# Designing a nanobody against a pyridoxamine 5'-phosphate oxidase domain protein

The target is the pyridoxamine 5'-phosphate oxidase N-terminal domain-containing protein from a Patescibacteria bacterium.

Target sequence: MNLSKQQQDTILRASSKALATYSDIHGLNVVPVSTINMVNHHVVLCNYFMNKTHENIVHDHHVALACWSDGCGIQMKGTAQYHESGDLFEHMREGVARIHPERTLRGIIVITVDHIFDISLPNGV

Starting nanobody, numbered sequentially along the chain: QVQLVESGGGLVQAGGSLRLSCAASGFTLSDADLAWYRQAPGKEREWVAAIELGDGSTKYADSVKGRFTISRDNAKNTVYLQMNSLKPEDTAVYYCYVFGELEYWGQGTQVTVSA

Predicted complex (target, then binder):
């Protein structure tokens, strides 16, 4: 789906992000995520240290991602593909290396968003 | 069209201070990660500092820790590098690098630190 500018800003600027995955092998798994990008309305996450999350996605592509700051946030649900090569992976690897020279990008998680929900606190709370 | 313009460079005596600015047009800096790089004559460019999208966390090269501070002013669409206790070894052209959906380099600003 196409994301509004406001939805994209909420995702990119969120101080807290958590990715939920599932498979019959590992069950439910939830991890914090740090590096996030938007490429052509796809949410792109960086895998630096993930194991169970990577393995869950290979077996079951359904994911949920929450992004929030200071009582404002969104939840998204969709399908994820994992890549360790290709043009988008190389683009992410080069940019990550220039921002974080100490990190090694193991792979990327590309999320196609199917549903998005406002999880902000009620106005004034 | 996107432009990144560095400014604030110049000649300063050792022990002095400068504040560099990286101002963007055609692009919102709060939508991207940013790093400062520098290149001394005859050397490869060197990573200096970075500020992450999201939580705004900062990192610094060991050679500048405690002396340099990176900060962001979203209202002005500008990122700063405050450079204190400058040394002759800090002499270089300083570049900002922005990484988001696309990547951009600024054209650079010269910093010269005299003994």
């Amino acid at each position: 789906m196409n994301l509004s500018k406001q939805q994209q800003d909420t995702i990119l600027r969120a101080s807290s992000k958590a990715l939920a995955t599932y498979s019959d092998i590992h069950g439910l798994n939830v991890v914090p995520v740090s590096t996030i990008n938007m490429v052509n309305h796809h949410v792109v996450l960086c895998n630096y240290f993930m194991n169970k999350t990577h393995e869950n996605i290979v077996h079951d592509h359904h994911v949920a991602l929450a992004c929030w700051s200071d009582g404002c946030g969104i939840q998204m649900k969709g399908t994820a593909q994992y890549h360790e090569s290709g043009d988008l992976f190389e683009h992410m690897r080069e940019g990550v290396a220039r921002i974080h020279p100490e990190r090694t990008l193991r792979g990327i998680i590309v999320i196609t968003v199917d549903h998005i929900f406002d999880i902000s606190l009620p106005n004034g709370v | 069209q996107v432009q990144l313009v560095e400014s604030g460079g110049g000649l300063v005596q050792a022990g002095g201070s400068l504040r560099l600015s990286c101002a963007a047009s055609g692009f919102t800096l709060s939508d991207a990660d940013l790093a400062w790089y520098r290149q001394a004559p005859g050397k490869e460019r060197e990573w200096v500092a970075a500020i992450e999208l999201g939580d705004g966390s900062t990192k610094y090269a060991d050679s500048v820790k405690g002396r340099f501070t990176i900060s962001r002013d979203n209202a002005k669409n500008t990122v700063y590098l405050q450079m204190n206790s400058l040394k002759p070894e800090d002499t270089a052209v300083y570049y900002c690098y922005v990484f988001g959906e696309l990547e951009y380099w600024g054209q650079g600003t010269q910093v010269t630190v005299s003994a």

Every structure and binding outcome here comes from prediction, and none has been measured.

## CDR3 and the edge of CDR2

What does Leu102→His do in the binder's CDR3?

Result: Predicted binding is improved. Like the leucine, His102 only grazes target His91, but binder Gly100 gains a backbone hydrogen bond to that residue, so the benefit may be indirect. This mutant becomes the parent sequence, the design on which new replacements are made.

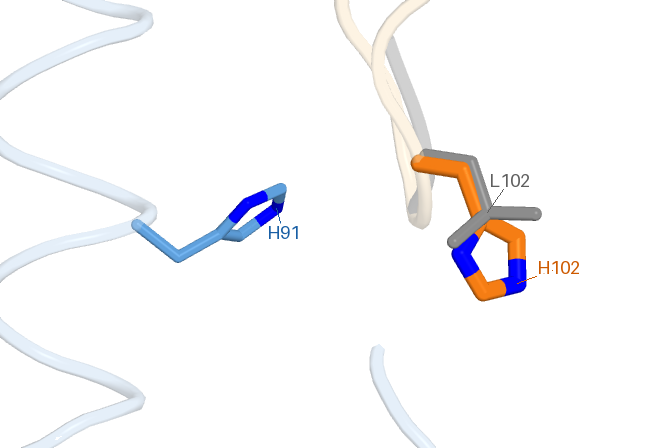
Leu102→His beside target His91, with the old side chain in gray, the new one in orange and the target in blue. Throughout, dashed lines are the polar contacts of just the one model drawn; the text goes by what most predictions agree on, which may be fewer bonds.

How does the binder respond to Leu53→Ile in CDR2 together with Phe99→Leu in CDR3?

Result: The mutant scores far below the parent sequence. Ile53 rests against target Leu12 as the leucine did. Leu99 keeps target Gly95 and Ile99 and adds Val96, but loses His91 and Met92. Binder Ala35 now meets target Ile99, while binder Gly100 loses its bond to His91. The missing ring is a plausible cause, though this pair cannot separate the replacements.

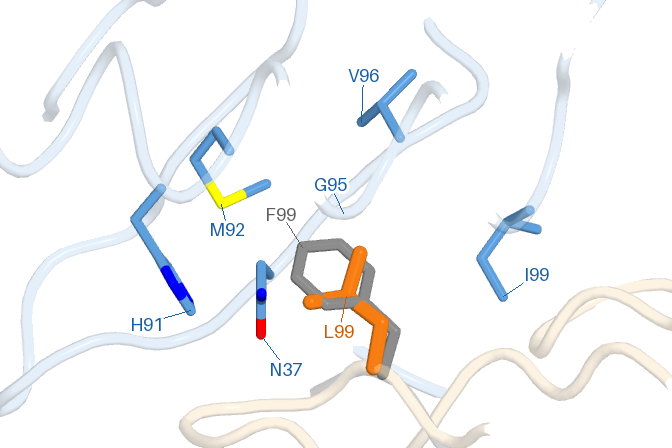
Phe99→Leu among target Asn37, His91, Met92, Gly95, Val96 and Ile99.

What happens when CDR3 takes both Tyr97→His and Glu101→Gly?

Result: The predicted effect is strongly negative. In the parent sequence, Tyr97 lies against target Arg98 and Ile99, while Glu101 touches target Val39 and hydrogen-bonds with Asn37, Asn40 and His91. The mutant cannot be placed reliably on the target, so its contacts are unknown.

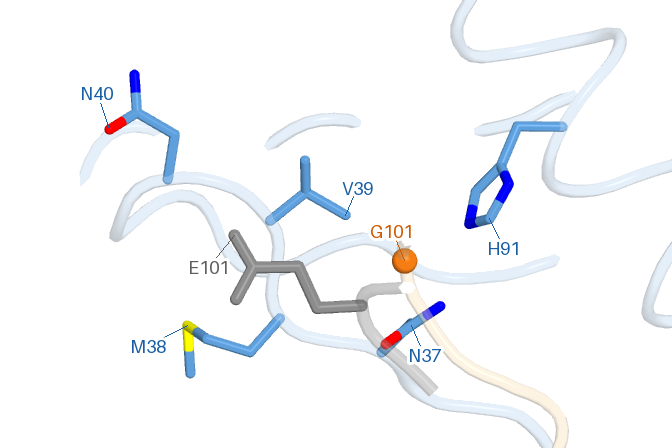
Glu101→Gly overlaid on the parent's pose, near target Asn37, Val39, Asn40 and His91.

Does Glu103→Gln, further along CDR3, change anything?

Result: It is predicted to improve binding. Glu103 forms a salt bridge with target Arg98 but also sits near the negatively charged Glu94. Neutral glutamine still hydrogen-bonds to Arg98, and it settles against target His91, bonding to both its backbone and its side chain. Relief of repulsion and these new bonds probably outweigh the lost salt bridge. Gln103 joins His102 in the parent sequence.

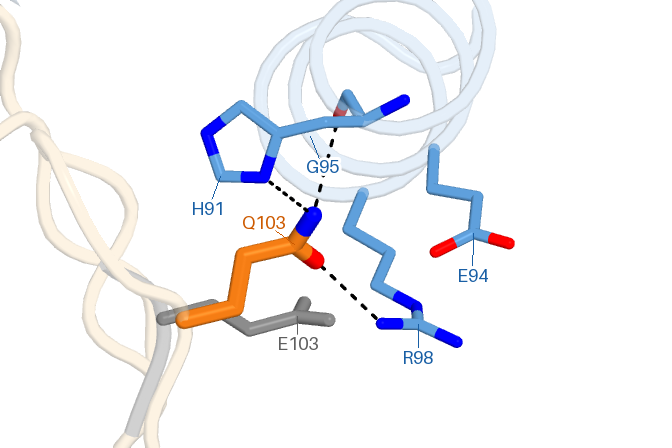
Glu103→Gln with target His91, Glu94, Gly95 and Arg98.

## Along the target helix and its surroundings

How does a larger ring fare, with Phe99→Trp in the binder?

Result: Predicted binding is reduced. Tryptophan retains target Met92, Gly95 and Ile99, reaches Thr35 and Val96, and trades packing against His91 for a hydrogen bond. Its neighbors pay, however: binder Gly100 and Gln103 lose backbone-mediated bonds with His91, and Glu101 loses its bond to target Asn37. The extra bulk seems to unsettle the loop.

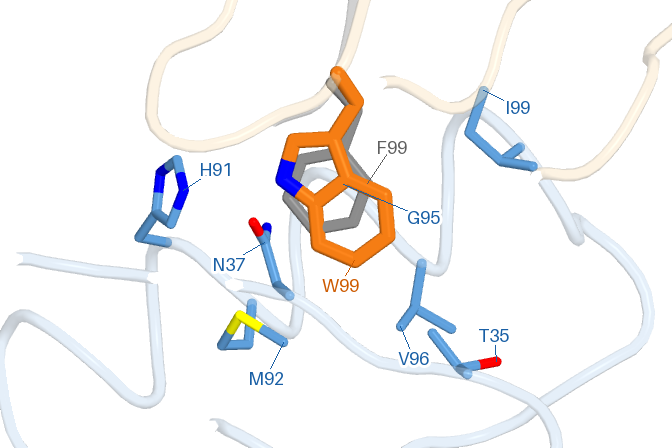
Phe99→Trp among target Thr35, Asn37, His91, Met92, Gly95, Val96 and Ile99.

What about Asp55→Ile in CDR2 combined with Tyr97→His in CDR3?

Result: This pair is predicted to impair binding severely, and no dependable complex emerges. Asp55 only brushes target Ser15, whereas Tyr97 leans on target Arg98 and Ile99. Suspicion falls on His97, which this mutant shares with an earlier poor one, but neither isolates it.

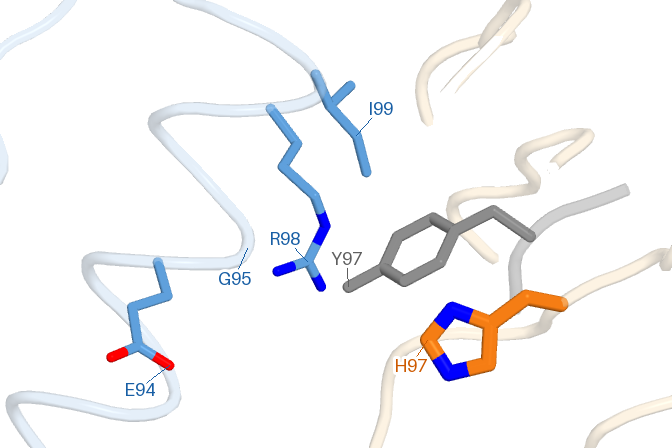
Tyr97→His beside target Glu94, Gly95, Arg98 and Ile99.

What follows if Gly54→Asp in CDR2 accompanies Phe99→Trp?

Result: The combination scores far below the parent sequence. Gly54 skims target residues Leu12 to Ser15, and the aspartate forms a salt bridge with target Lys17. Trp99 makes the same contacts as it does alone, and binder Gln103 again loses its bond to the His91 backbone. The drop exceeds that of Trp99 alone, suggesting that Asp54 carries a cost despite its salt bridge.

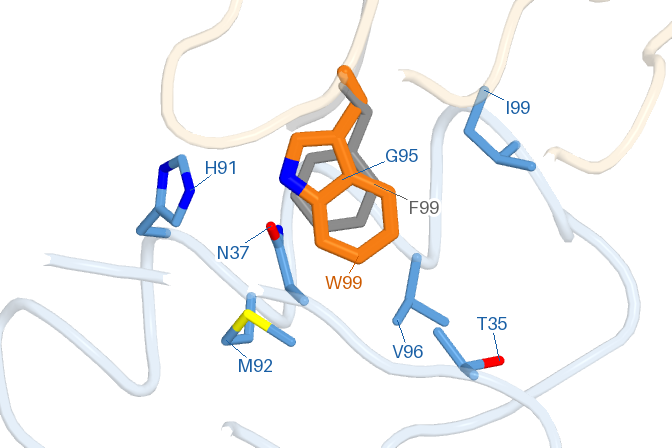
Phe99→Trp in the double mutant, with target Thr35, His91, Met92, Gly95, Val96 and Ile99.

What does the binder's Phe99→Leu do by itself?

Result: Predicted binding is sharply reduced. Leucine again gains target Val96 but gives up His91 and Met92, and binder Gly100 loses its bond to His91. New contacts from binder Ala35 and Trp47 to target Ile99 do not compensate. Hydrophobicity alone appears insufficient without the reach and flat shape of the phenyl ring.

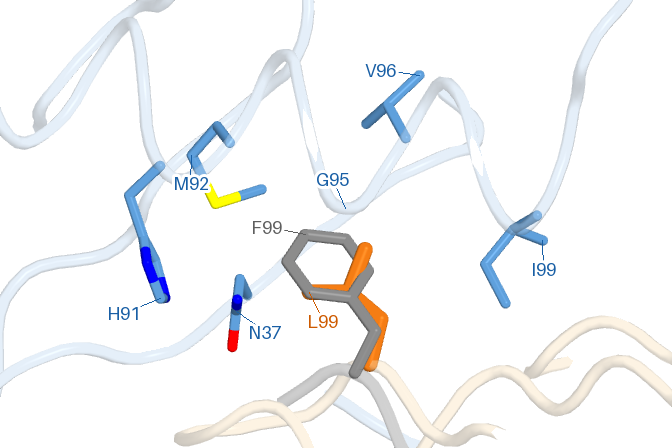
Phe99→Leu alone, with target Asn37, His91, Met92, Gly95, Val96 and Ile99.

And a charged side chain at the same position, Phe99→Arg?

Result: The predicted effect is heavily negative, with no trustworthy binding geometry. A flexible cation probably suits the largely nonpolar patch of target Met92, Gly95 and Ile99 poorly. Taken with leucine and tryptophan, this points to a site selective for both size and chemistry.

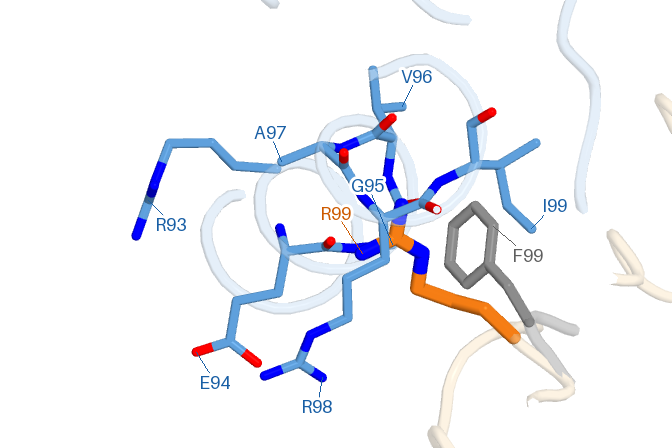
Phe99→Arg overlaid on the parent's pose, along target Arg93 to Ile99.

How do Asp33→Lys in CDR1 and Glu52→Gln in CDR2 fare together?

Result: They score far below the parent sequence. There, Asp33 touches target Ile99, and Glu52 hydrogen-bonds to target His100 and pairs with Arg103. The mutant's placement is uncertain. Making the binder more positive near Arg103 may be unfavorable, but neither replacement can be singled out.

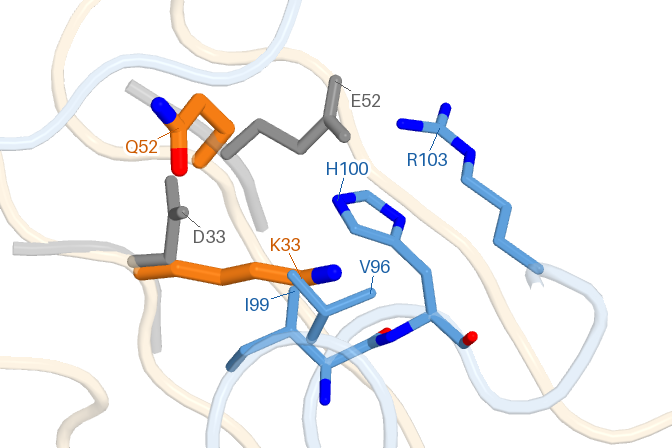
Asp33→Lys and Glu52→Gln overlaid on the parent's pose, near target Val96, Ile99, His100 and Arg103.

What is the effect of Tyr97→Gly in CDR3?

Result: It is predicted to impair binding greatly, and the nanobody finds no convincing position. Glycine removes the whole side chain that lies against target Arg98 and Ile99, suggesting that this packing helps anchor the complex.

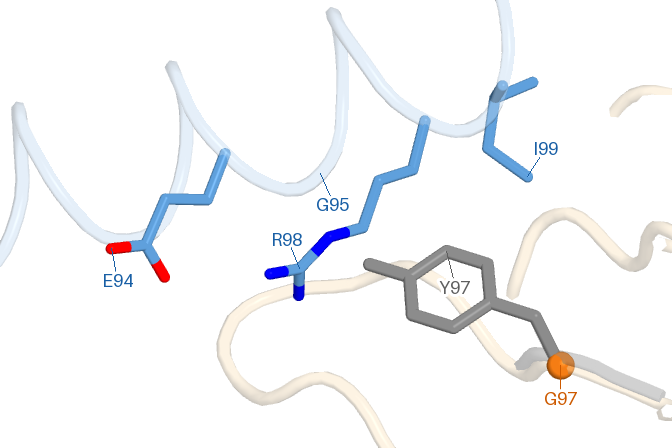
Tyr97→Gly overlaid on the parent's pose, with target Glu94, Gly95, Arg98 and Ile99.

What happens when CDR2 takes Leu53→Trp and Asp55→Asn?

Result: Predicted binding is greatly reduced. Leu53's packing against target Leu12 and Asp55's glancing contact with Ser15 disappear, and neither new residue engages the target consistently. Binder Trp47 gains a hydrogen bond to the backbone of target Ile99, but losing the hydrophobic contact may matter more.

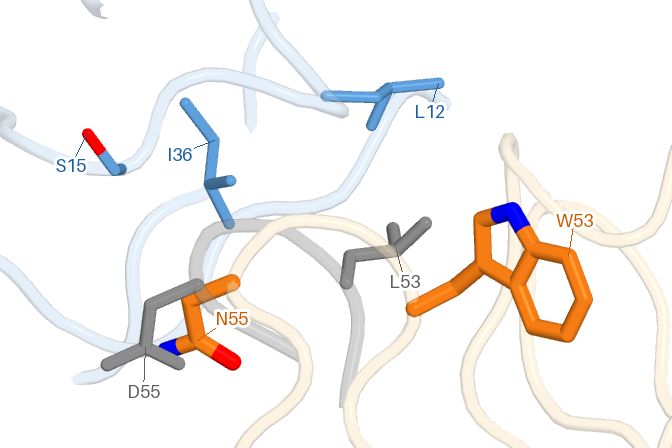
Leu53→Trp and Asp55→Asn near target Leu12, Ser15 and Ile36.

How does a different aromatic residue do in CDR3, with Tyr97→Trp?

Result: The mutant scores far below the parent sequence and yields no reliable arrangement to inspect. Aromatic character is apparently not enough. The larger indole may not fit where tyrosine meets target Arg98 and Ile99.

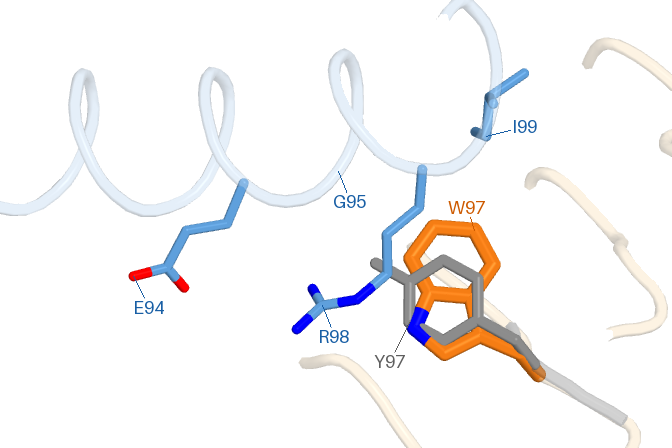
Tyr97→Trp beside target Glu94, Gly95, Arg98 and Ile99.

## The target strand around Asn37

What does Glu101→Leu do in CDR3?

Result: The predicted effect is strongly negative. Glu101 bonds through its backbone to target Asn37 and His91, touches Val39, and hydrogen-bonds to the backbone of Asn40. A leucine side chain could offer packing but no hydrogen bond. That may explain the drop, although the mutant's position is too uncertain to tell.

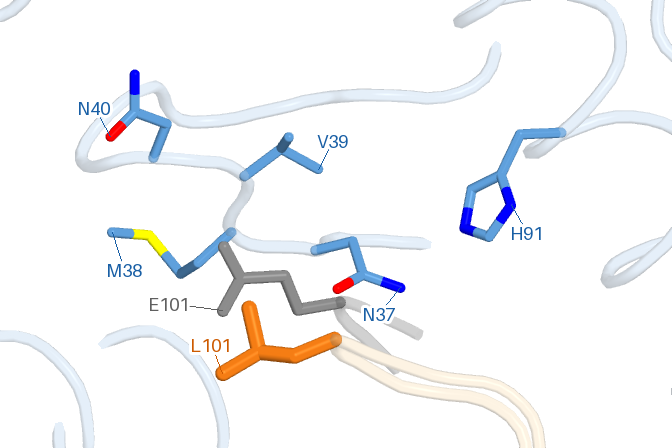
Glu101→Leu with target Asn37, Met38, Val39, Asn40 and His91.

And the adjacent binder replacement, Gly100→Leu?

Result: Predicted binding is much reduced. Glycine's backbone bonds to target Asn37 and His91 give way to a faint touch on Asn37. Binder Asp31, Leu53 and Phe99 lose their respective contacts with target Lys5, Leu12 and Ile99, while binder Ala35, Trp47 and Tyr97 gain others along the helix. Such widespread changes suggest that a bulky side chain here shifts the whole nanobody.

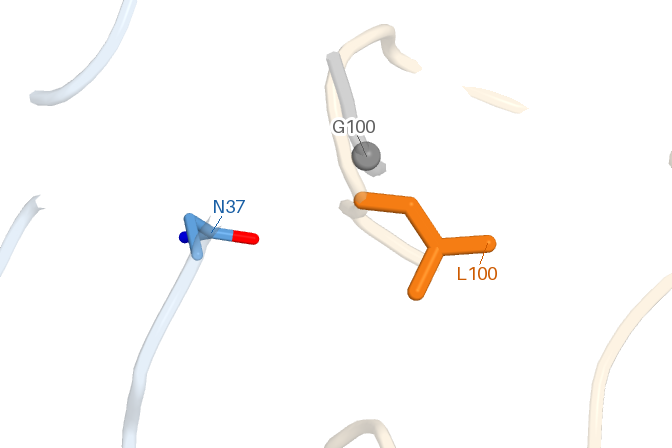
Gly100→Leu next to target Asn37.

## The target's Asp9 patch and the stretch from Arg98 to Arg103

What comes of pairing Asp31→His with Asp33→Glu in CDR1?

Result: The mutant scores above the parent sequence. Asp31 forms a salt bridge with target Lys5 but lies near the like-charged Asp9. His31 gives up that bridge, hydrogen-bonds to Asp9, and rests against both Asp9 and Leu12. The longer Glu33 keeps target Ile99 and reaches His100 with a hydrogen bond.

Meanwhile, binder Glu52 loses its bond to His100, and binder Leu53 and Trp105 lose their packing against target Leu12 and Arg98, respectively. Either replacement could account for the net gain, and both enter the parent sequence.

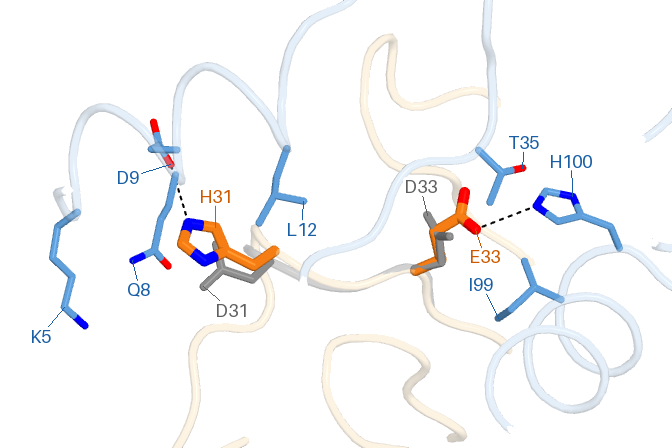
Asp31→His and Asp33→Glu with target Lys5, Asp9, Leu12, Ile99 and His100.

How does Glu52→Ala in CDR2 compare?

Result: Predicted binding is essentially unchanged. Alanine loses the salt bridge to target Arg103 and scarcely reaches His100, while binder Ala50 gains contact with target Ile99. The bridge appears dispensable here, perhaps because binder Glu33 now engages His100. The parent sequence keeps Glu52.

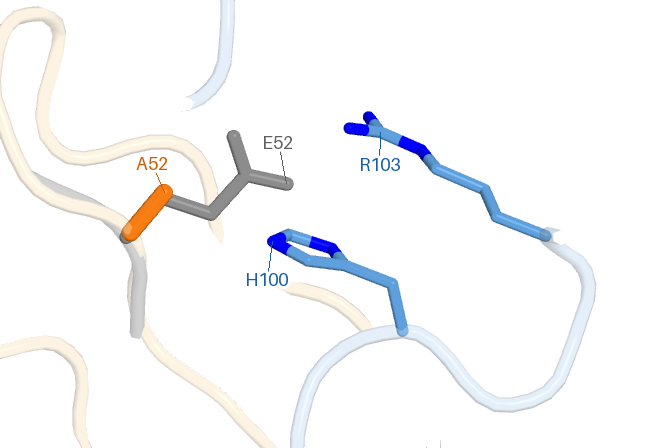
Glu52→Ala beside target His100 and Arg103.

What about a branched side chain in CDR3, with Tyr97→Ile?

Result: This replacement is predicted to impair binding severely, leaving the complex poorly defined. Isoleucine is hydrophobic, but like glycine and tryptophan it presumably cannot reproduce tyrosine's fit against target Arg98 and Ile99.

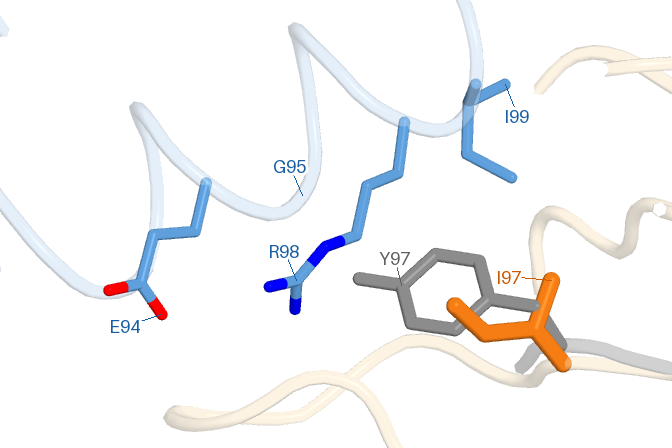
Tyr97→Ile overlaid on the parent's pose, with target Glu94, Gly95, Arg98 and Ile99.

## The whole interface

The best design carries Asp31→His, Asp33→Glu, Leu102→His and Glu103→Gln. It scores far above the starting nanobody, and its interface is predicted with confidence.

Final sequence: QVQLVESGGGLVQAGGSLRLSCAASGFTLSHAELAWYRQAPGKEREWVAAIELGDGSTKYADSVKGRFTISRDNAKNTVYLQMNSLKPEDTAVYYCYVFGEHQYWGQGTQVTVSA

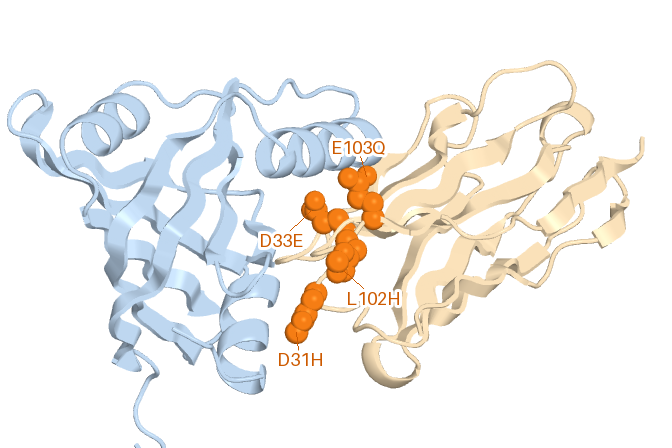
The final complex, with the target in pale blue, the binder in pale orange and the side chains that differ from the start as orange spheres.

The predictions favor a binder whose CDR3 closely fits the target helix from His91 to Ile99. That means tyrosine at binder position 97 and phenylalanine at 99, where every alternative tried, smaller or larger, scores lower. Binder Gly100 and Glu101 tie the loop to the target around Asn37 and His91 through hydrogen bonds, and leucine is best avoided at both. In the framework, Tyr37 and Trp47 contact target Arg98 and Pro101, though their importance is untested.

Around this core, the predictions favor polar partners that avoid like-charge neighbors: glutamine at binder position 103 near target Glu94, and histidine at 31 near target Asp9, paired with glutamate at 33 reaching target His100. Histidine is also preferred over leucine at binder position 102. CDR2 offers no predicted gain: position 52 tolerates alanine, but the Lys33 and Gln52 pair scores poorly, as do all the double mutants involving positions 53 to 55. Above all, the predictions favor preserving CDR3's shape and backbone hydrogen bonds over adding bulk or salt bridges for their own sake.